One glycine stands apart in this site on small ribosomal subunit protein uS15: it sits in a loop, beside a surface otherwise built from helices. The binder is a nanobody, which reaches that surface with three loops, CDR1, CDR2 and CDR3. Every structure and outcome here is computed, and none comes from an experiment.

Target sequence: MSITPERKQEMIKDYATKEGDTGSPEVQVAILTERITNLTEHFKIHKKDNHSRRGLLMMVSQRRRLLDYLKGKNVKRYEDLIGRLGIRK

Starting nanobody: QLQLVETGGGLVKPGGSLRLSCVVSGFKVRNWAMAWVRQAPGKELEWVSSIHSFFSLIYYEDSVKGRFTISTDNAKNTLYLQMSSLKPEDTAVYYCARGALRTIDADYWGQGTQVTVSS

This is the structural model for those sequences.
């Protein structure tokens, strides 16, 4: 379930708000979205893995908190991010 | 400035095929949830298919699974819908939409392209 260094660089390149930005809410949310997507696919195969289910719930909660933080700081950035990710609602 | 332009619609007989294109400018199609949505005459908007290229997510409405294929060409910044085994029920205006994954709740829309499936 780990993200390769090459994949992480793609996320940074595509989601950074400026060059060199590796820790912005946008980048953190993109990394979480990749992990959530991978783990959701894992569940389709390993339906009884309760440890991974707890991890998925924690990541979904962490992503929501980052999105709420961003919405409070900059609505335009928030709306762009949720549109990019397809998580409008 | 953002632009979504659909092409490729037309008249086709049942069982035929069409390929719809949505040429995008103002953003990278790779990085956004993208959808095809259609509206048949006198009916409400119906979500057809969605793709998020960066996350390798693809979804289809049940009635088009196995007949339609959504894809992107990221170098040309273009979204496609390959339609095969077309039925009269597929007759509609087809819209390219941005920011929608399995929903019709999108933030930008193209003008639409007409698809007519008739004998």
């Amino acid at each position: 379930m780990s993200i390769t260094p090459e994949r992480k660089q793609e996320m940074i390149k595509d989601y950074a708000t400026k060059e060199g930005d590796t820790g912005s809410p946008e980048v953190q949310v993109a990394i979480l979205t990749e992990r959530i997507t991978n783990l959701t696919e894992h569940f389709k195969i390993h339906k009884k893995d309760n440890h991974s289910r707890r991890g998925l719930l924690m990541m979904v909660s962490q992503r929501r908190r980052l999105l709420d933080y961003l919405k409070g700081k900059n609505v335009k950035r928030y709306e762009d991010l949720i549109g990019r990710l397809g998580i409008r609602k | 400035q953002l632009q979504l332009v659909e092409t490729g619609g037309g008249l086709v007989k049942p069982g035929g095929s069409l390929r719809l294109s949505c040429v995008v400018s103002g953003f990278k199609v790779r990085n956004w949830a993208m959808a095809w949505v259609r509206q048949a005459p006198g009916k409400e908007l119906e979500w057809v298919s969605s793709i998020h290229s960066f996350f390798s997510l693809i979804y289809y409405e049940d009635s088009v699974k196995g007949r339609f294929t959504i894809s992107t060409d990221n170098a040309k910044n273009t979204l496609y819908l390959q339609m095969s085994s077309l039925k009269p029920e597929d007759t509609a205006v087809y819209y390219c939409a941005r920011g929608a994954l399995r929903t019709i709740d999108a933030d930008y829309w193209g003008q639409g392209t007409q698809v007519t499936v008739s004998s």

Residues are numbered sequentially along each chain, without an antibody numbering scheme. Each candidate mutates the parent sequence, meaning the best nanobody so far, and is compared with it.

Problem: Do His52Tyr and Phe55Tyr, both in CDR2, compromise predicted binding?

Solution: Yes, they compromise it. In the parent sequence, His52 hydrogen-bonds to the backbone of target Arg84, and Phe55 rests against target Thr33, Glu34 and Leu85. The candidate has no reliable placement on the target, and either tyrosine could be responsible.

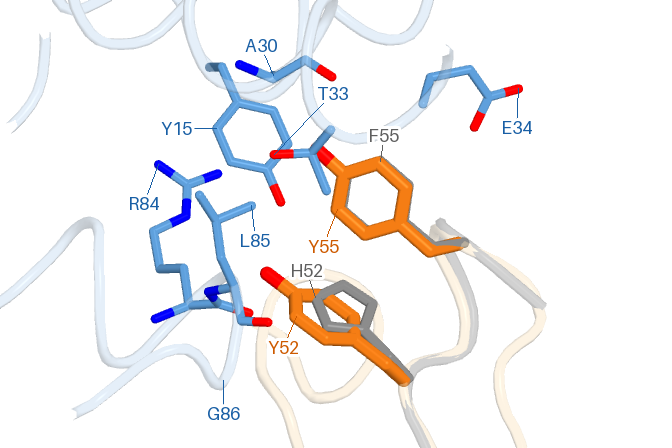
Phe55Tyr and His52Tyr are overlaid on the parent pose, with old side chains gray, new ones orange and target residues, including Glu34, Arg84 and Leu85, blue. Only one of the repeated predictions is pictured each time, with dashes for its possible hydrogen bonds; some don't hold up in repeat predictions, and the text doesn't count them.

Problem: Are Asn31Leu in CDR1 and Asp105Thr in CDR3 expected to increase affinity?

Solution: Yes, an increase is expected, and both carry forward. Leu31 lies against target Asp14, as the asparagine does, while Thr105 settles against target Arg88, which the aspartate only grazes. Binder Arg30 also loses a close approach to the like-charged target Arg7. The mutations' separate contributions are unknown.

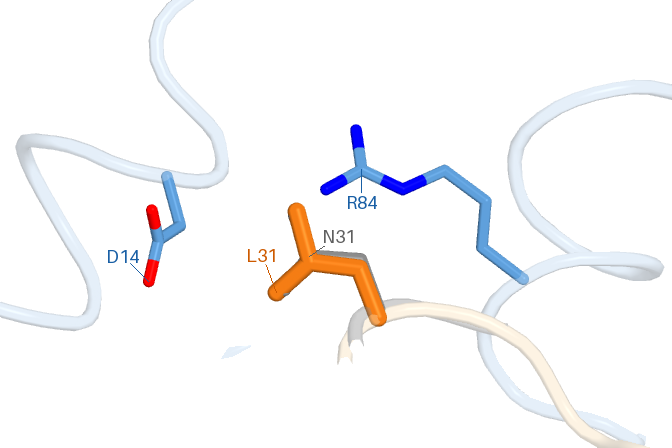
Asn31Leu appears with target Asp14 and Arg84.

Problem: Is the Leu57Val candidate predicted to bind worse?

Solution: No, about equally, and the parent sequence stays. The shorter CDR2 side chain nearly loses touch with target Thr37, and binder Phe54 stops leaning on target Asp14, apparently at little cost.

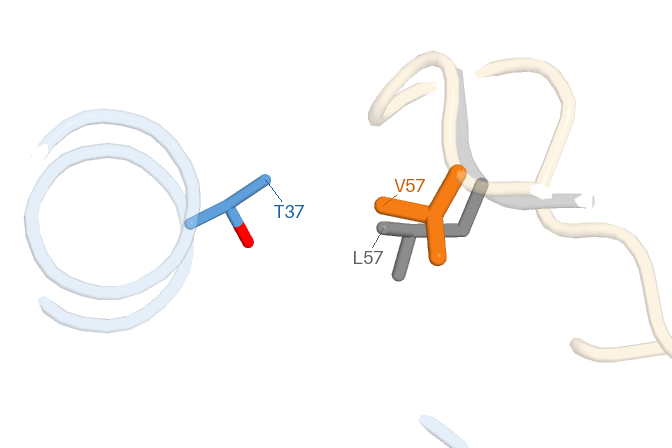
Leu57Val is shown with target Thr37.

Problem: Could Arg30Gly and Trp32Met in CDR1 give a tighter modelled hold?

Solution: No, a far looser one, with no dependable pose. The pair removes both Arg30, which forms salt bridges with target Glu10 and Asp14, and the broad ring covering target Asp80, Gly83 and Arg84. Either loss might explain it.

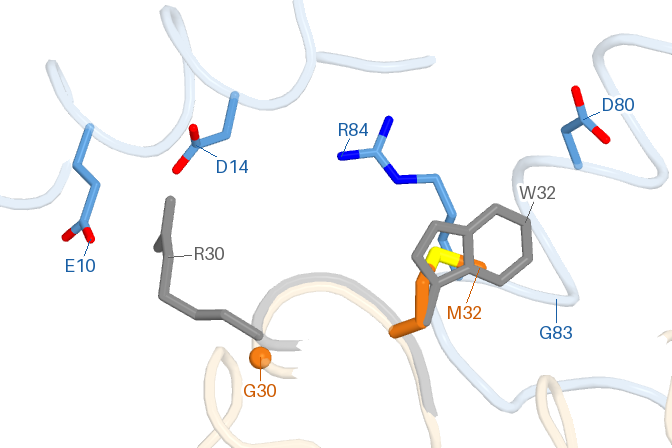
Trp32Met and Arg30Gly are overlaid on the parent pose near target Glu10, Asp14, Asp80 and Arg84.

Problem: Do Ala33Val, Phe55Leu, Leu101Ala and Ala106Val, spanning all three loops, compromise predicted binding?

Solution: Yes, severely, and the pose becomes uncertain. In the parent sequence, Ala33 shares a backbone hydrogen bond with target Arg84, Phe55 meets the patch around target Thr33, and Leu101 covers target Gly86. Ala106 makes no lasting contact. No single mutation can be blamed.

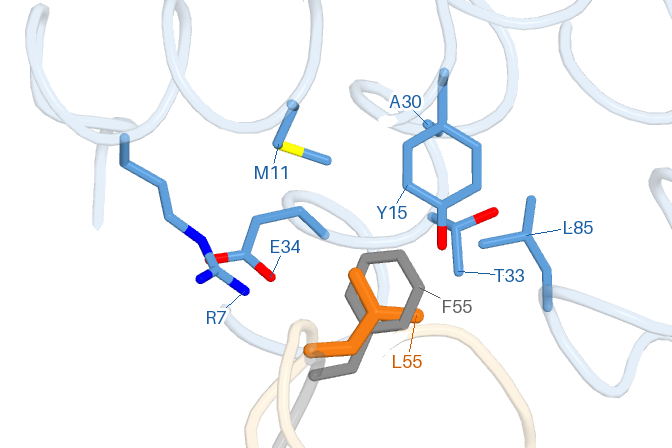
Phe55Leu appears with target Thr33, Glu34 and Leu85.

Problem: Is Phe54Tyr in CDR2 expected to increase affinity?

Solution: Yes, a large increase is expected, and Tyr54 joins the parent sequence. The residue keeps its backbone hydrogen bond to target Arg7 and its packing against target Arg7, Met11, Asp14 and Tyr15. It gives up contact with target Glu10 but gains a hydrogen bond to Asp14. A carboxylate is an excellent partner for the added hydroxyl, which probably explains the gain.

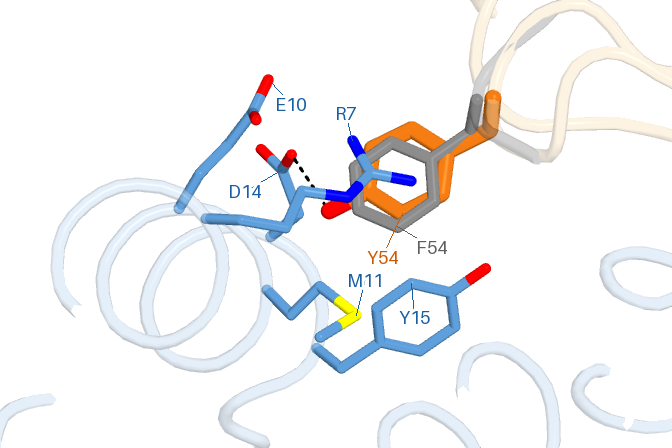
Phe54Tyr sits among target Arg7, Glu10, Met11, Asp14 and Tyr15.

Problem: Is the candidate with Trp32Tyr and Tyr54Leu predicted to bind worse?

Solution: Yes, far worse, with no trustworthy placement. Leucine lacks the ring and hydroxyl that Tyr54 presents to target Asp14, while position 32 offers a smaller ring to the patch around target Gly83. This candidate cannot separate the two effects.

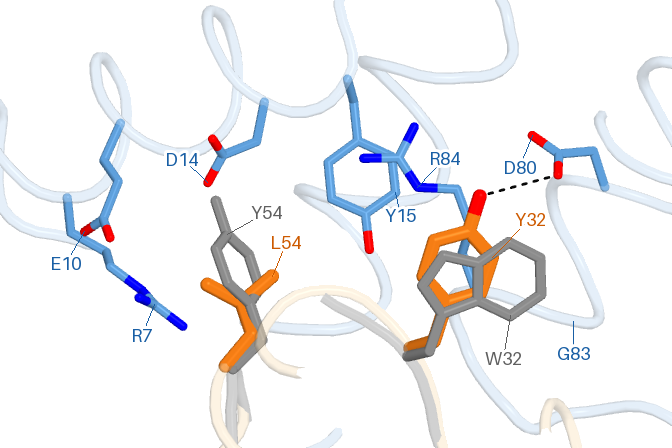
Tyr54Leu and Trp32Tyr appear with target Asp14, Tyr15, Asp80 and Arg84.

Problem: Could Arg30His, Phe55Ser, Leu57Ser and Asp107Tyr tighten the modelled hold?

Solution: No, it is much looser, and no clear pose emerges. The serines strip hydrophobic bulk from CDR2 where it meets target Thr33, Thr37 and Leu85. The other mutations remove salt-bridge partners: Arg30 for target Glu10 and Asp14, and CDR3's Asp107 for target Arg88. Any of these losses could matter.

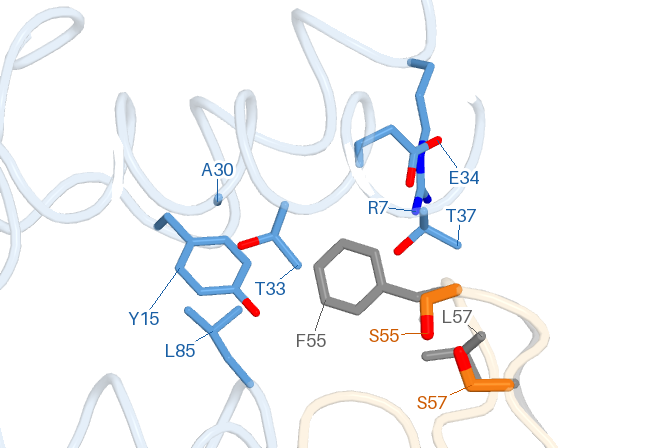
Phe55Ser and Leu57Ser are overlaid on the parent pose near target Thr33, Thr37 and Leu85.

Problem: Do Arg30Glu, Phe55Asp, Gly99Asp and Thr105Ile compromise computed binding?

Solution: Yes, heavily, leaving the placement unresolved. In the parent's arrangement, Glu30 would face target Glu10 and Asp14, and Asp55 would face target Glu34, so charge repulsion is plausible. The CDR3 mutations may also disturb target Arg88's backbone hydrogen bond with Gly99 and its packing with Thr105.

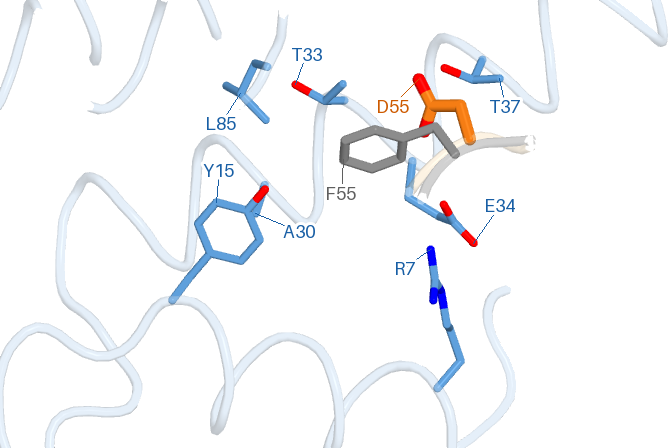
Phe55Asp is overlaid on the parent pose near target Thr33, Glu34 and Leu85.

Problem: Is Trp32Gln expected to increase affinity?

Solution: No; a large decrease is expected, with no reliable pose. This time the CDR1 position is tested alone. Flexible, polar glutamine probably cannot replace a flat ring lying across target Asp80, Gly83 and Arg84, where glycine's lack of a side chain leaves room for one.

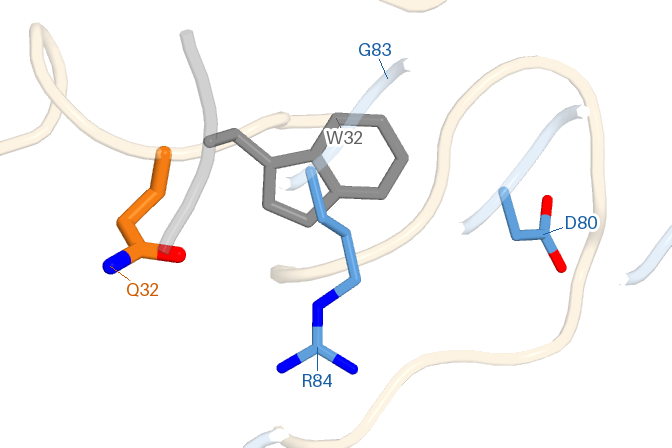
Trp32Gln is shown with target Asp80, Gly83 and Arg84.

Problem: Is the Leu101Tyr candidate predicted to bind worse?

Solution: Yes, worse. This CDR3 position still touches target Gly86, but binder Trp32 loses contact with target Asp80, and binder Asp107 loses its salt bridge to target Arg88. The larger side chain may nudge the surrounding interface out of place.

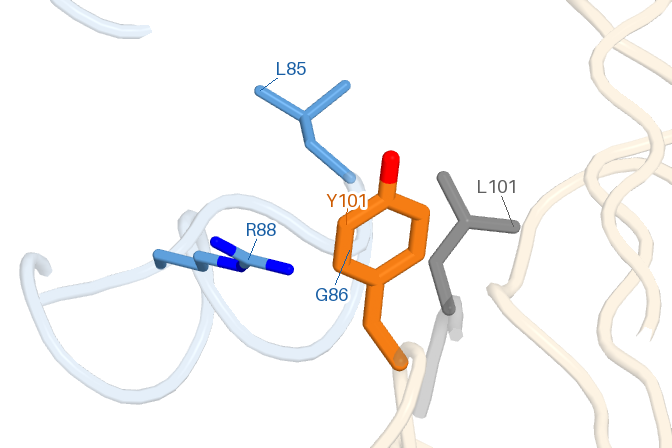
Leu101Tyr appears with target Leu85, Gly86 and Arg88.

Problem: Could His52Asn give the binder a tighter predicted hold?

Solution: Yes, a tighter hold, and Asn52 is kept. Histidine hydrogen-bonds to the backbone of target Arg84 and simply rests on target Leu85, whereas asparagine hydrogen-bonds to the backbone of both. Its compact amide seems better matched to this stretch of main chain.

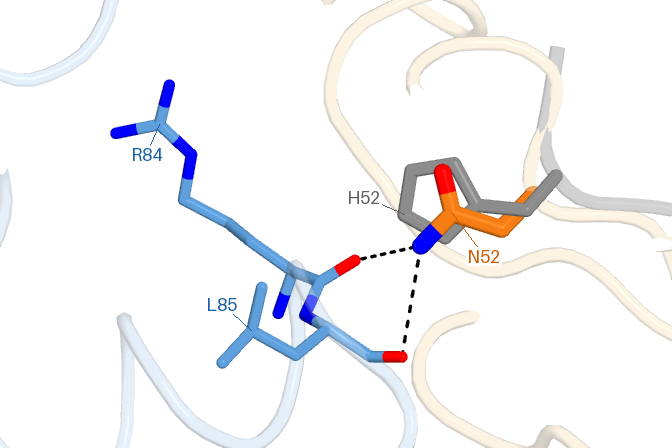
His52Asn sits beside target Arg84 and Leu85.

Problem: Do Arg30Leu, Leu31Val, Tyr54Phe and Gly99Asn compromise modelled binding?

Solution: Yes, greatly, and the pose is uncertain. Three mutations alter residues that meet target Asp14, through Arg30's salt bridge, Leu31's packing and Tyr54's hydrogen bond. The fourth adds bulk where Gly99 skims target Gly83 and Gly86. Undoing Phe54Tyr probably contributes, though its share is unknown.

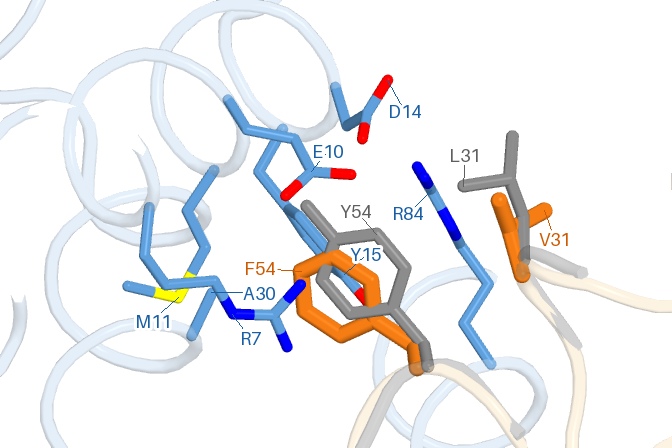
Tyr54Phe and Leu31Val are overlaid on the parent pose near target Met11, Asp14 and Tyr15.

Problem: Are Trp32Tyr, Ser56Gly, Arg102Gly and Thr105Asp expected to increase affinity?

Solution: Yes, an increase is expected, and all four enter the parent sequence. Tyr32 preserves the ring's packing and adds a hydrogen bond to target Asp80, while binder Ala33 gains a backbone hydrogen bond with target Gly83. Gly56 in CDR2 and Gly102 and Asp105 in CDR3 make no persistent contact, but could affect loop shape, so Tyr32 cannot take sole credit. The result does suggest that leucine is the main liability in the earlier Trp32Tyr and Tyr54Leu pair.

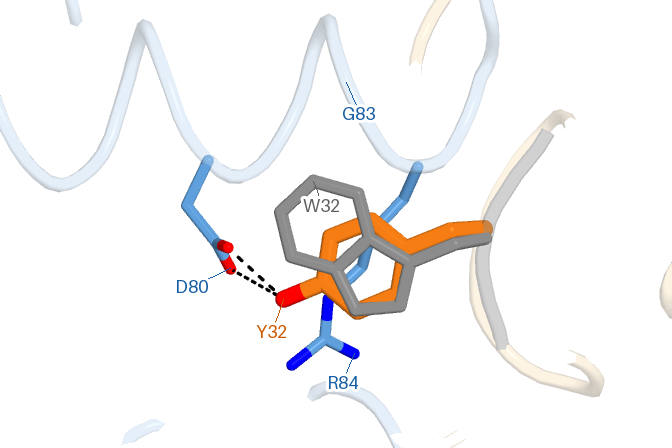
Trp32Tyr appears with target Asp80, Gly83 and Arg84.

Problem: Is the Phe55Leu candidate predicted to bind worse?

Solution: Yes, far worse. Leucine still meets target Thr33, Glu34 and Leu85 but misses target Ala30, which the parent's ring now reaches. A new contact between binder Thr103 and target Arg88 does not compensate. Hydrophobicity alone appears insufficient here without phenylalanine's reach and shape.

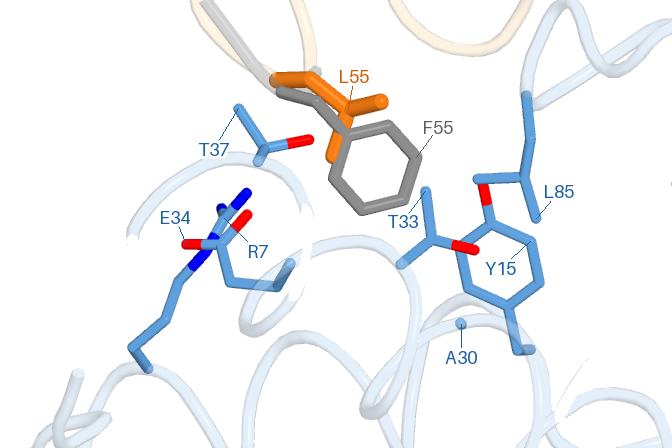
Phe55Leu sits among target Ala30, Thr33, Glu34 and Leu85.

Problem: Could Leu31His in CDR1 and Ala100Gln in CDR3 tighten the computed hold?

Solution: No, it is far looser. Gln100 reaches target Ile87 and Arg88, where alanine only brushes target Gly86, but His31 hardly engages target Asp14 and binder Tyr32 loses its packing against target Asp80. Binder Arg30 regains a salt bridge to target Glu10 while nearing the positive target Arg7. The CDR1 disruption may outweigh the added contacts.

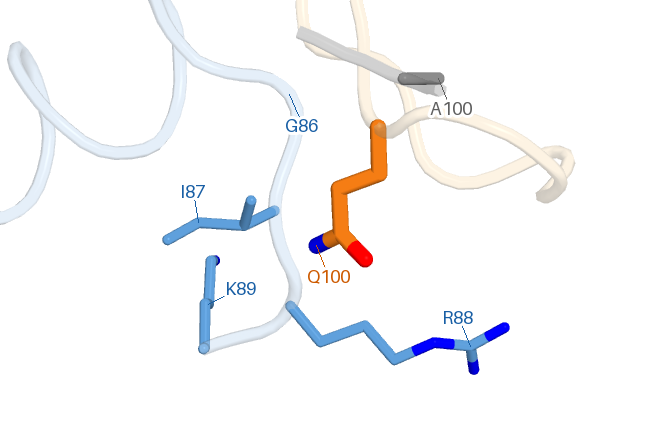
Ala100Gln is shown with target Gly86, Ile87, Arg88 and Lys89.

Problem: Does Arg98Lys in CDR3 compromise predicted binding?

Solution: No, it roughly matches the parent sequence, which is retained. Arginine only grazes target Asp80, and lysine keeps the charge without any stable contact, so little seems to be at stake.

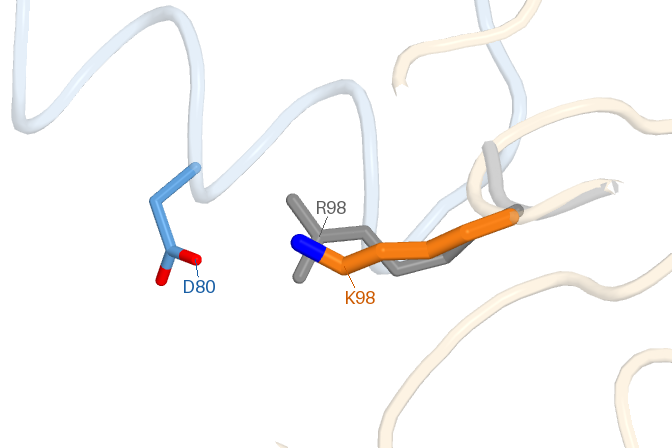
Arg98Lys appears with target Asp80.

Problem: Is Tyr54Arg expected to increase affinity?

Solution: No; a steep decrease is expected, without a convincing pose. Arginine could in principle pair with target Asp14, but it removes the ring lying against target Met11 and Tyr15 and would bring positive charge near target Arg7. Both effects may count against it.

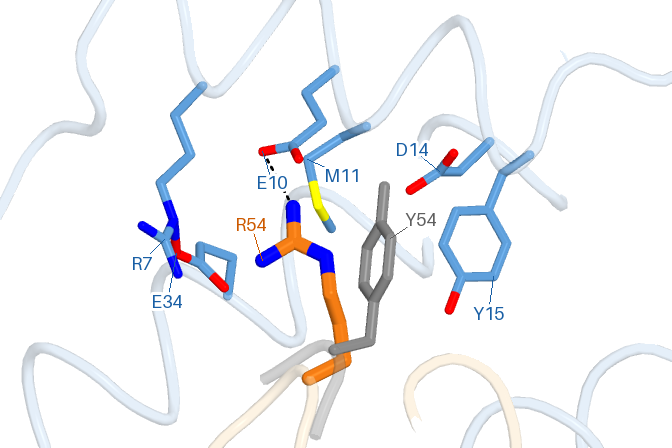
Tyr54Arg is shown with target Arg7, Met11, Asp14 and Tyr15.

The best design overall carries Asn31Leu, Trp32Tyr, His52Asn, Phe54Tyr, Ser56Gly and Arg102Gly, with position 105 back at its original aspartate. It is predicted to bind far better than the starting nanobody, and its interface is modelled with confidence.

Final nanobody: QLQLVETGGGLVKPGGSLRLSCVVSGFKVRLYAMAWVRQAPGKELEWVSSINSYFGLIYYEDSVKGRFTISTDNAKNTLYLQMSSLKPEDTAVYYCARGALGTIDADYWGQGTQVTVSS

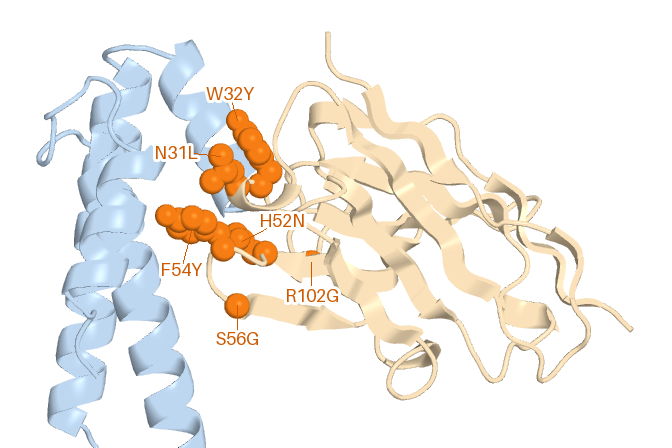
The final complex shows the target in pale blue and the binder in pale orange, with side chains that differ from the start as orange spheres.

For this target, the predictions favor three aromatic anchors on the binder. Position 54 does best with tyrosine, which packs against target Met11 and Tyr15 while hydrogen-bonding to target Asp14. Position 55 prefers phenylalanine, reaching target Ala30. Position 32 suits a ring across target Gly83 and Arg84, and tyrosine there also bonds to target Asp80.

Around these anchors, the predictions favor hydrogen bonds to the target backbone from Gly83 to Leu85, supplied by a compact amide at binder position 52 and the main chain of Ala33. Binder Arg30 and Leu31 attend to target Asp14, though neither is tested alone, while Leu57 and Leu101 cover target Thr37 and Gly86 respectively. The modelled interface tolerates conservative swaps at binder positions 57 and 98. The predictions disfavor replacing any anchor with a nonaromatic side chain, enlarging position 101 to tyrosine and, less certainly, pointing acidic side chains at the target's own acidic residues.